A nanobody against Actin-binding Rho-activating protein

An aspartate on an acidic loop near the end of the target sequence marks this site, lying against a basic side chain from the nanobody's CDR1. The target is Actin-binding Rho-activating protein from Bilateria, possibly a single domain of it. All structures and binding effects here are computed estimates that experiments would have to confirm.

Target sequence: MRGKDAHAHIGKEMEELCLVIRNTGKKEQDGQVRITFKQLFDRYVTISNKLVGVLLRARKYGLVDFEGEMLWQGKDDSVVITLFEDKDYPGIS

Starting nanobody: QVQLVESGGGLVQPGGSLRLSCVASGFTVSTYRMNWFRQAPGKEREFVAGVYGASGRTYYADSVKGRFTVSRDDAKNTVYLQMNSLKPEDTGVYYCKRGSGYYDPSLWGQGTQVTVSS

The predicted pose of the binder on its target:
């Protein structure tokens, strides 16, 4: 079987993002992990300058959720980012 | 107790339409990944469509894009799958699935049969 779930395979940057959110965010009563954009941005200062791009890609693959078409430092500091704690890759490509 | 109950399956001719419903109880659909999967006889379950999180963003398998629409009614805690332009290849048991959370495993409904025959 050819490299299974090539469409669902998440890259190194998205895996790292999910790990950072899981380790830094708050595990809430509904079973999801949440963090504000400001908190995540502050953590990413020492990691990379690609946070917004990685977040948009992760949302495209259904790994995270947040409001808005874009995230701007300052303006969107209070936007909540939700990490889905789903061990199964979704069937999305 | 948490539960997913699918309904709306049936027999339909090629080109026809069906609307599936997935009624959830014991949790809030808008906080999870809510998916439709399907399984034809002798095949593995495959992803069809999903509606995820508070934003309600939707996701589709390539084979159903443009023909199927997933949606969610948060007041009724219900997920829908509108299936249009049905083909014999769409035949199978359709399952609603809630993705796992930090504290709980994924959850599957019992499924509803969809048969598209010419």
């Amino acid at each position: 079987m050819r490299g299974k779930d090539a469409h669902a395979h998440i890259g190194k940057e998205m895996e790292e993002l999910c790990l950072v959110i899981r380790n830094t965010g708050k595990k809430e009563q509904d079973g999801q992990v949440r963090i504000t954009f400001k908190q995540l941005f502050d953590r990413y200062v020492t990691i990379s300058n690609k946070l917004v791009g990685v977040l948009l890609r992760a949302r495209k693959y259904g790994l995270v959720d947040f409001e808005g078409e874009m995230l701007w430092q300052g303006k969107d500091d209070s936007v909540v980012i939700t990490l889905f704690e789903d061990k199964d890759y979704p069937g999305i490509s | 107790q948490v539960q997913l109950v699918e309904s709306g399956g049936g027999l339909v001719q090629p080109g026809g339409s069906l609307r599936l419903s997935c009624v959830a109880s014991g949790f809030t659909v808008s906080t999870y990944r809510m998916n439709w999967f399907r399984q034809a006889p002798g095949k593995e379950r495959e992803f069809v469509a999903g509606v995820y999180g508070a934003s309600g963003r939707t996701y589709y398998a390539d084979s159903v894009k443009g023909r199927f629409t997933v949606s969610r009614d948060d007041a009724k805690n219900t997920v829908y799958l509108q299936m249009n332009s049905l083909k014999p290849e769409d035949t199978g048991v359709y399952y609603c699935k809630r993705g796992s959370g930090y504290y709980d495993p994924s959850l599957w409904g019992q499924g509803t049969q969809v048969t598209v025959s010419s």

Numbering runs sequentially along each chain, not by an antibody scheme. That aspartate is the target's Asp86, flanked by Phe84, Glu85, Asp88 and Pro90. The binder's CDR2 meets the target from Arg59 to Asp65, while CDR1 and CDR3 reach both the acidic loop and the turn around target Asp30 and Gly31. Each round mutates the parent, meaning the best design so far.

Round 1. For this binder, Gly53Ala is predicted to hinder binding severely. Gly53 in CDR2 only grazes the target's Asp65 and Phe84, and with alanine the nanobody cannot be placed reliably. There may be no room for a methyl group, or the loop may need a backbone conformation that favors glycine.

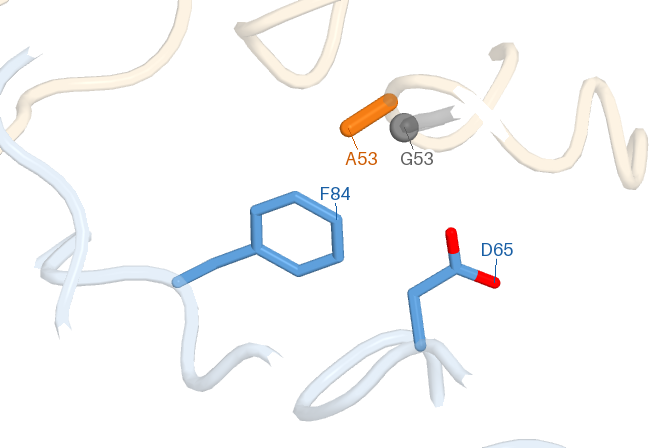
Gly53Ala laid onto the parent's pose, with the old residue in gray, the new side chain in orange and target Asp65 and Phe84 in blue. Dashes in these pictures mark polar contacts in a single prediction; the text goes by what most predictions agree on, which may be fewer bonds.

Round 2. What Arg57Tyr produces is much weaker predicted binding. Arg57 in CDR2 rests against the target's helical Arg59 despite their like charges. Tyrosine would remove that repulsion, yet no convincing complex emerges, so the arginine probably supplies something a neutral ring cannot. It stays.

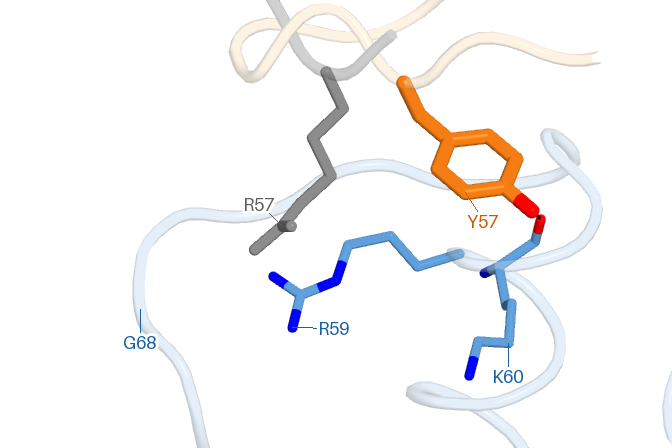
Arg57Tyr beside target Arg59, Lys60 and Gly68.

Round 3. Carrying Tyr32Ser, the binder is expected to bind worse than the parent. The CDR1 tyrosine hydrogen-bonds to the backbone of target Asp30, whereas serine, presumably too short, makes no lasting contact. Binder Thr31 also loses its hold on target Asp30 and Gln32, and binder Ala54 its backbone bond to Asp65. A new salt bridge from binder Lys97 to Asp86 evidently does not compensate.

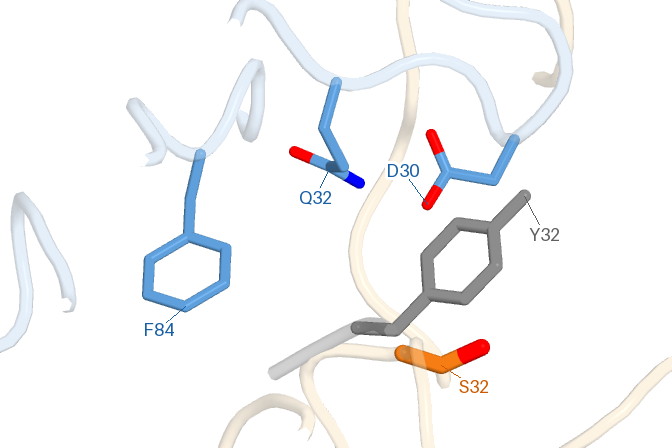
Tyr32Ser with target Asp30, Gln32 and Phe84.

Round 4. Arg33Lys helps predicted binding and gives a new parent. Like the arginine, this CDR1 lysine forms a salt bridge with target Asp86, lies against Phe84 and Asp86, and hydrogen-bonds to the backbones of Gly62 and Asp86. It also reaches the backbone of Asp88, suggesting that a compact ammonium group fits among these carbonyls better than a flat guanidinium. Elsewhere, binder Tyr59 and Tyr102 gain packing with target Pro90 and Arg22 respectively, and the backbone of binder Ser100 bonds to Asp86.

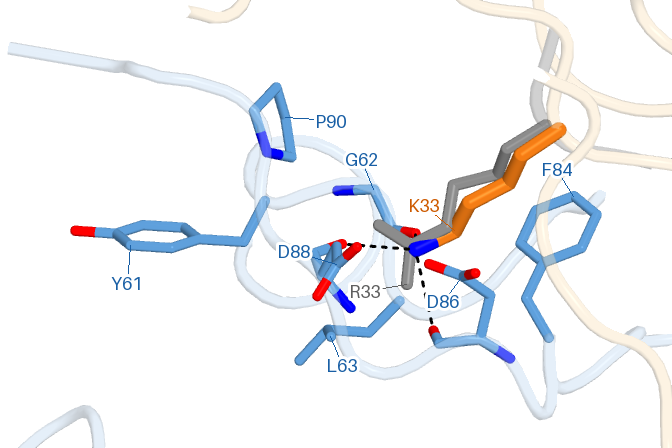
Arg33Lys among target Gly62, Phe84, Asp86, Asp88 and Pro90.

Round 5. Asp104Ile produces far weaker binding in the model. Asp104 in CDR3 has no persistent contact with the target, yet the isoleucine variant has no dependable bound position. The contacts do not explain this, though the aspartate might support the shape of its own loop.

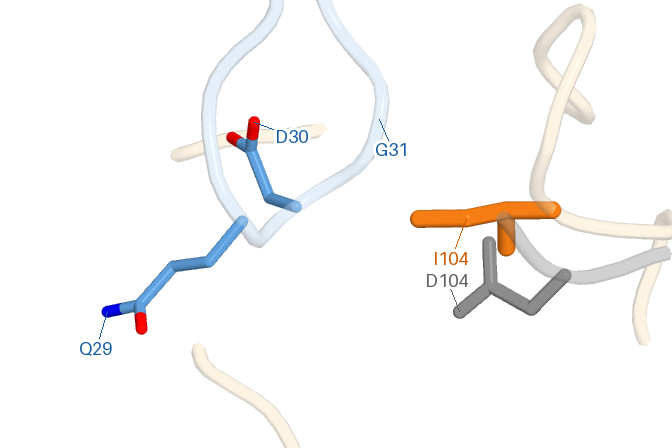
Asp104Ile with target Gln29, Asp30 and Gly31.

Round 6. With Ser55Ala, the binder is predicted to bind worse than the parent. Ser55 in CDR2 hydrogen-bonds to target Asp65 through both backbone and hydroxyl, while alanine merely brushes it. The interface also shifts: among other changes, binder Arg57 gains a salt bridge to Asp65, while Lys33 loses its packing and backbone bond with target Asp86. The missing hydroxyl is the likely origin of the loss.

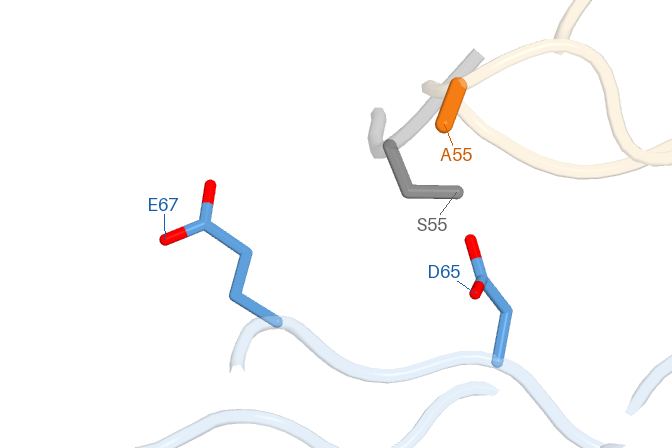
Ser55Ala beside target Asp65 and Glu67.

Round 7. For this binder, Arg57Glu greatly hinders computed binding. Glutamate could in principle turn the like-charge contact with target Arg59 into a salt bridge, but the variant finds no trustworthy docking. Both an aromatic and an acid now fare badly here, so that charge pairing alone is a poor guide to what binder Arg57 does.

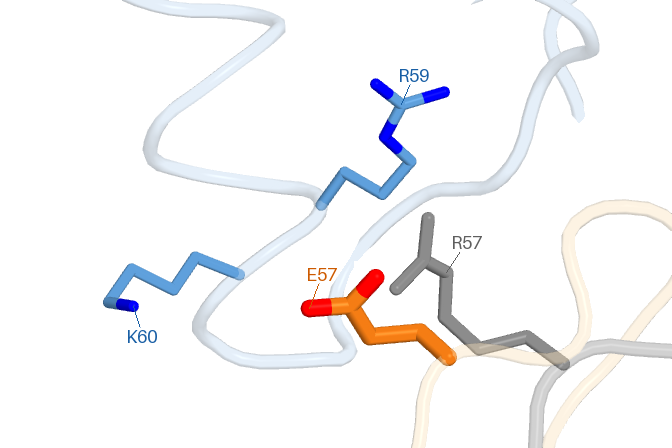
Arg57Glu with target Arg59 and Lys60.

Round 8. What Ser100Asp produces is weaker predicted binding. In the parent, this CDR3 serine bonds to target Asp86 through its backbone and its side chain. Aspartate keeps the backbone bond and lies against Asp86, but trades the hydroxyl's hydrogen bond for adjacent negative charges, which probably repel.

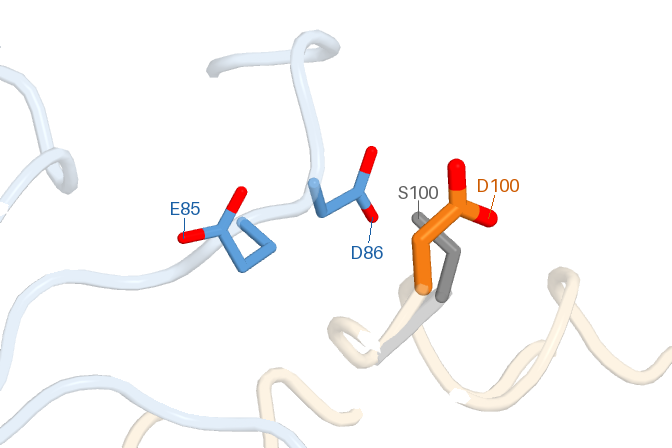
Ser100Asp beside target Glu85 and Asp86.

Round 9. Carrying Lys97Asn, the binder is expected to bind far worse than the parent. Lys97, at the base of CDR3, forms a salt bridge with target Asp88, and without it the complex cannot be modelled with confidence. A short, neutral amide seems to lack the reach and charge that this acidic loop calls for.

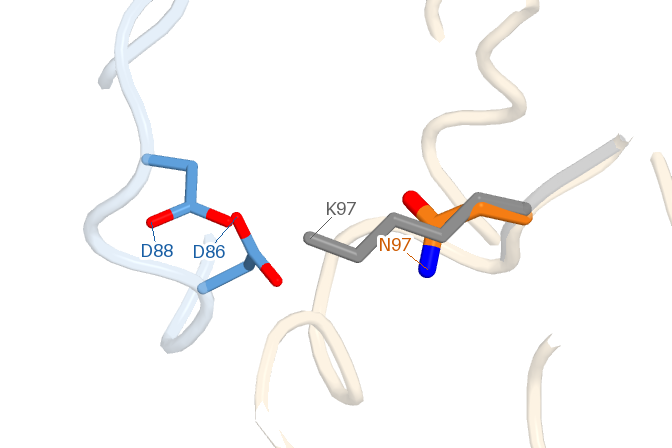
Lys97Asn laid onto the parent's pose, with target Asp86 and Asp88.

Round 10. Tyr52Ser is predicted to hinder binding badly. The CDR2 ring spans target Gly62, Phe84 and Pro90, of which serine retains only Phe84. The backbone bonds from binder Ala54 and Ser55 to Asp65 go too, as does the Ser100 side-chain bond to Asp86, although framework Phe37 picks up target Asp88. The ring's bulk probably both covers a nonpolar patch and seats the loop.

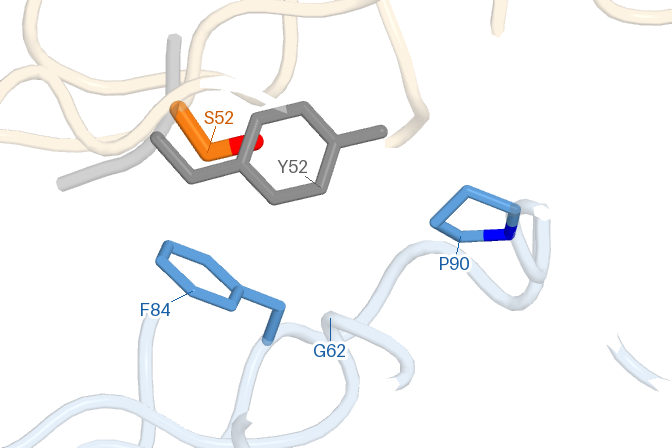
Tyr52Ser with target Gly62, Phe84 and Pro90.

Round 11. Ser55Thr produces tighter modelled binding and joins Lys33 in the parent. Threonine keeps the side-chain hydrogen bond to target Asp65 and adds packing against Asp65 and Glu67. The backbone bonds from binder positions 54 and 55 to Asp65 disappear, so the extra methyl group appears to more than repay them.

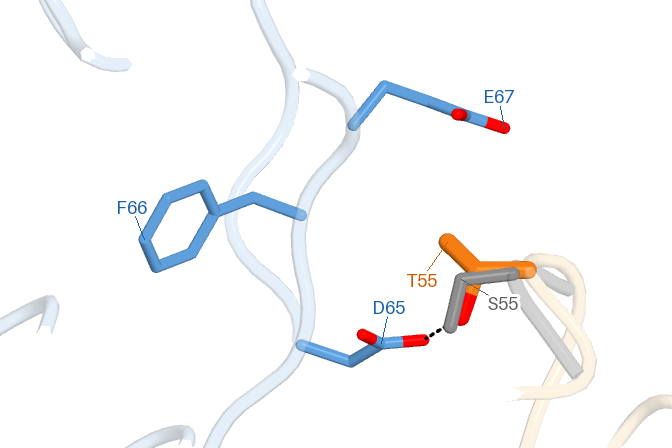
Ser55Thr beside target Asp65, Phe66 and Glu67.

Round 12. With Gly101Tyr, predicted binding is far worse than the parent's. The CDR3 glycine skims target Gly31, Gln32 and Glu85, and tyrosine presses against Gly31 and Gln32. Despite new contacts from binder Phe37 and Arg57, Tyr102 loses its main-chain bond to target Gly31, Thr31 its packing with Asp30, and Ser100 its side-chain bond to Asp86. The ring may wedge its neighbors out of place.

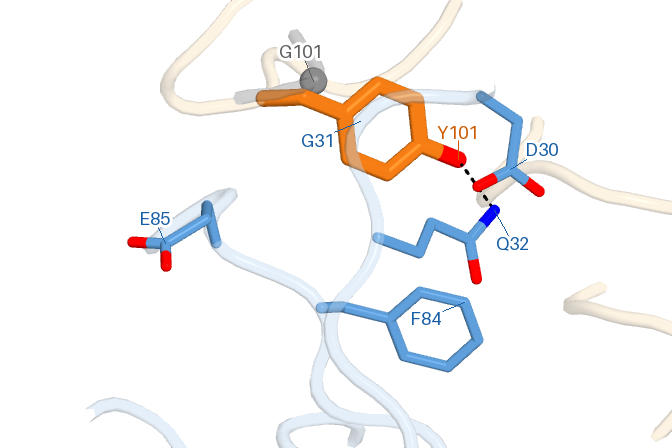
Gly101Tyr with target Asp30, Gly31, Gln32, Phe84 and Glu85.

Round 13. For this binder, Thr55Val hinders predicted binding. Valine has nearly threonine's shape but cannot hydrogen-bond to target Asp65, and it keeps only a glancing contact with Glu67. Binder Arg57 gains a bond to the target's Phe66 backbone, while Tyr103 leaves target Gln29. So close a match in shape points to the hydroxyl as what is missed.

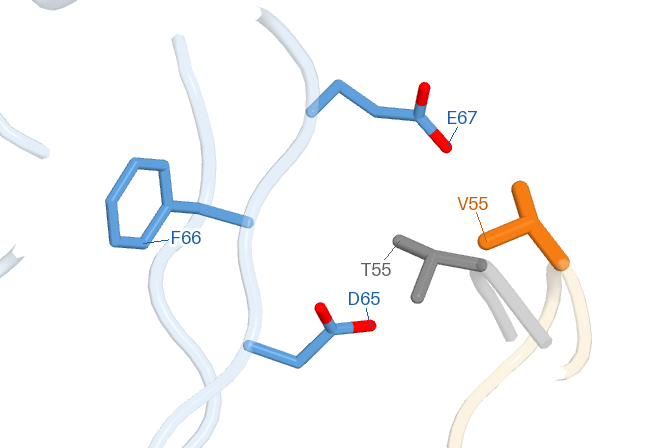
Thr55Val beside target Asp65, Phe66 and Glu67.

Round 14. What Tyr102Phe produces is essentially unaltered computed binding. Either CDR3 ring sits against target Lys27, Gly31 and Glu85, with the same main-chain hydrogen bond to Gly31. This hydroxyl therefore looks dispensable, but with nothing gained the parent keeps tyrosine.

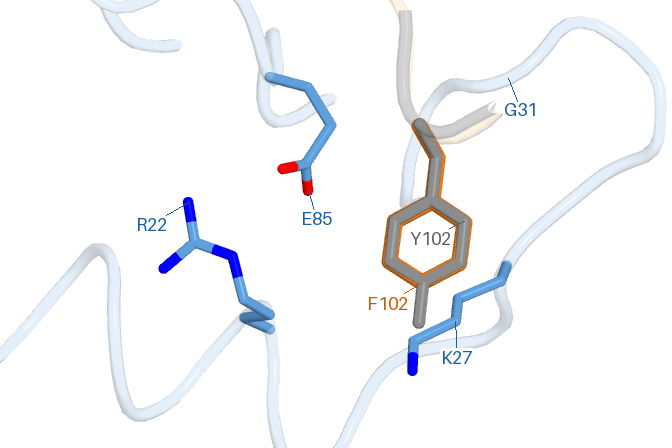
Tyr102Phe with target Arg22, Lys27, Gly31 and Glu85.

Round 15. Carrying Thr55Gln, the binder is expected to bind far worse than the parent. Glutamine hardly engages target Asp65 or Glu67, forfeiting threonine's hydrogen bond and packing. Binder Tyr52 and Arg57 find new contacts, but Ser100 loses its bonds to target Asp86 and Tyr103 its contact with Gln29. Polarity alone seems insufficient, perhaps because the donor must sit close to the backbone.

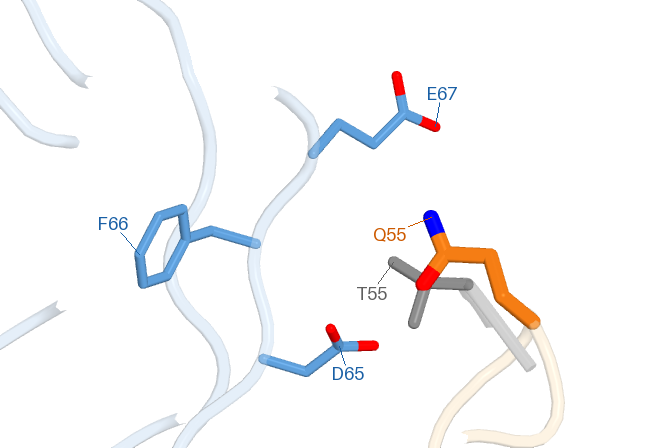
Thr55Gln beside target Asp65, Phe66 and Glu67.

Round 16. Ser100Asp, now on the Thr55 parent, again hinders predicted binding. As in round 8, the backbone bond to target Asp86 survives while the hydroxyl's bond gives way to neighboring carboxylates. The repeat suggests a local penalty that the change in CDR2 does not relieve.

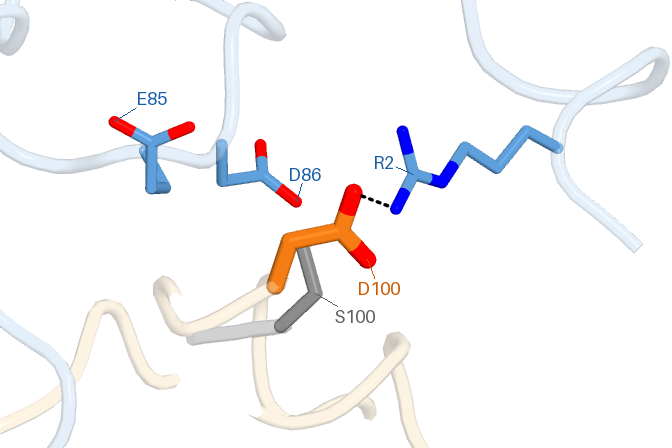
Ser100Asp with target Arg2, Glu85 and Asp86.

Round 17. Tyr102Leu produces tighter predicted binding and is carried forward. Leucine preserves the packing with target Lys27, Gly31 and Glu85 and the main-chain bond to Gly31, and it adds Val33 on the target's strand. Since phenylalanine made no difference, the gain probably comes from a branched aliphatic shape that meets the valine where neither ring does.

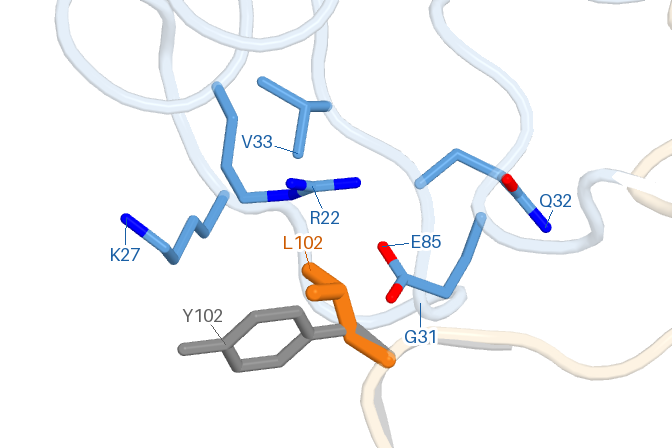
Tyr102Leu among target Lys27, Gly31, Val33 and Glu85.

Round 18. With Thr55Ala, the binder is modelled as binding far worse than the parent. Alanine makes only faint contact with target Asp65 and Glu67, and nothing else in the interface changes. The drop is larger than for Ser55Ala, plausibly because threonine has side-chain packing to lose as well as a hydrogen bond.

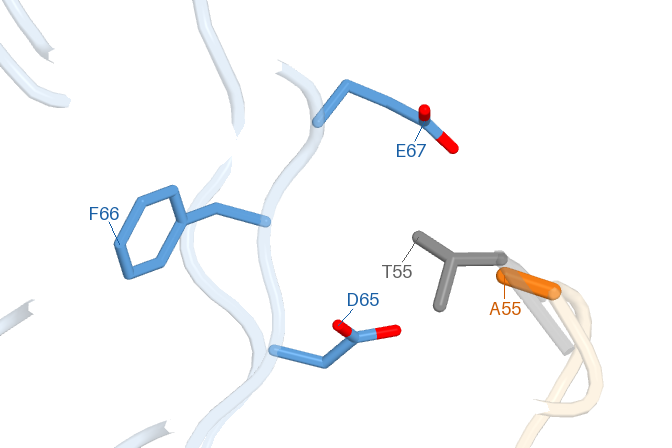
Thr55Ala beside target Asp65, Phe66 and Glu67.

Round 19. For this binder, Ser100Pro is predicted to hinder binding sharply. In this parent the serine holds target Asp86 through a backbone hydrogen bond, whereas proline has no stable target contact. Binder Thr31 also loses its bond to target Gln32, and Tyr103 its packing with Gln29 and Gly31. Proline lacks an amide hydrogen and restricts the backbone, and either feature could unseat CDR3.

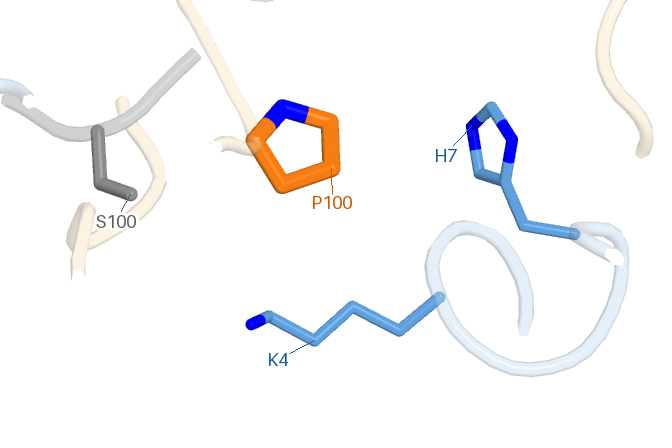
Ser100Pro with the parent laid onto the variant's pose, showing target Lys4 and His7.

The best design is Arg33Lys/Ser55Thr/Tyr102Leu: QVQLVESGGGLVQPGGSLRLSCVASGFTVSTYKMNWFRQAPGKEREFVAGVYGATGRTYYADSVKGRFTVSRDDAKNTVYLQMNSLKPEDTGVYYCKRGSGLYDPSLWGQGTQVTVSS

It is predicted to bind far better than the starting nanobody, although confidence in its modelled interface is only moderate.

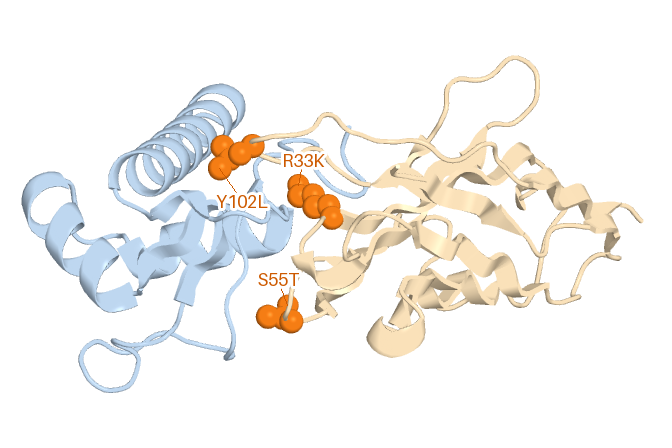
The final complex, with the target in pale blue, the binder in pale orange and the side chains of Arg33Lys/Ser55Thr/Tyr102Leu as orange spheres.

Against this target, the predictions favor positive charge at the acidic loop, with binder Lys33 at Asp86 and the surrounding backbone, and Lys97 at Asp88. They favor a small hydroxyl side chain at binder position 55, preferably threonine, for target Asp65 and Glu67, and leucine at 102 to reach target Val33 while the main chain pairs with Gly31. The binder's Tyr52 should stay over target Phe84 and its Ser100 beside Asp86. Binder Thr31, Phe47, Tyr59 and Tyr103 also line the final interface but are untested.

The predictions disfavor an acid or proline at binder position 100, alanine, valine or glutamine at 55, added bulk at Gly53 or Gly101, and trimming Tyr32 or Tyr52 to serine. They also favor keeping Arg57 and Asp104, although the contacts do not show why: a residue that faces a like charge, or makes no steady contact, is not necessarily free to change.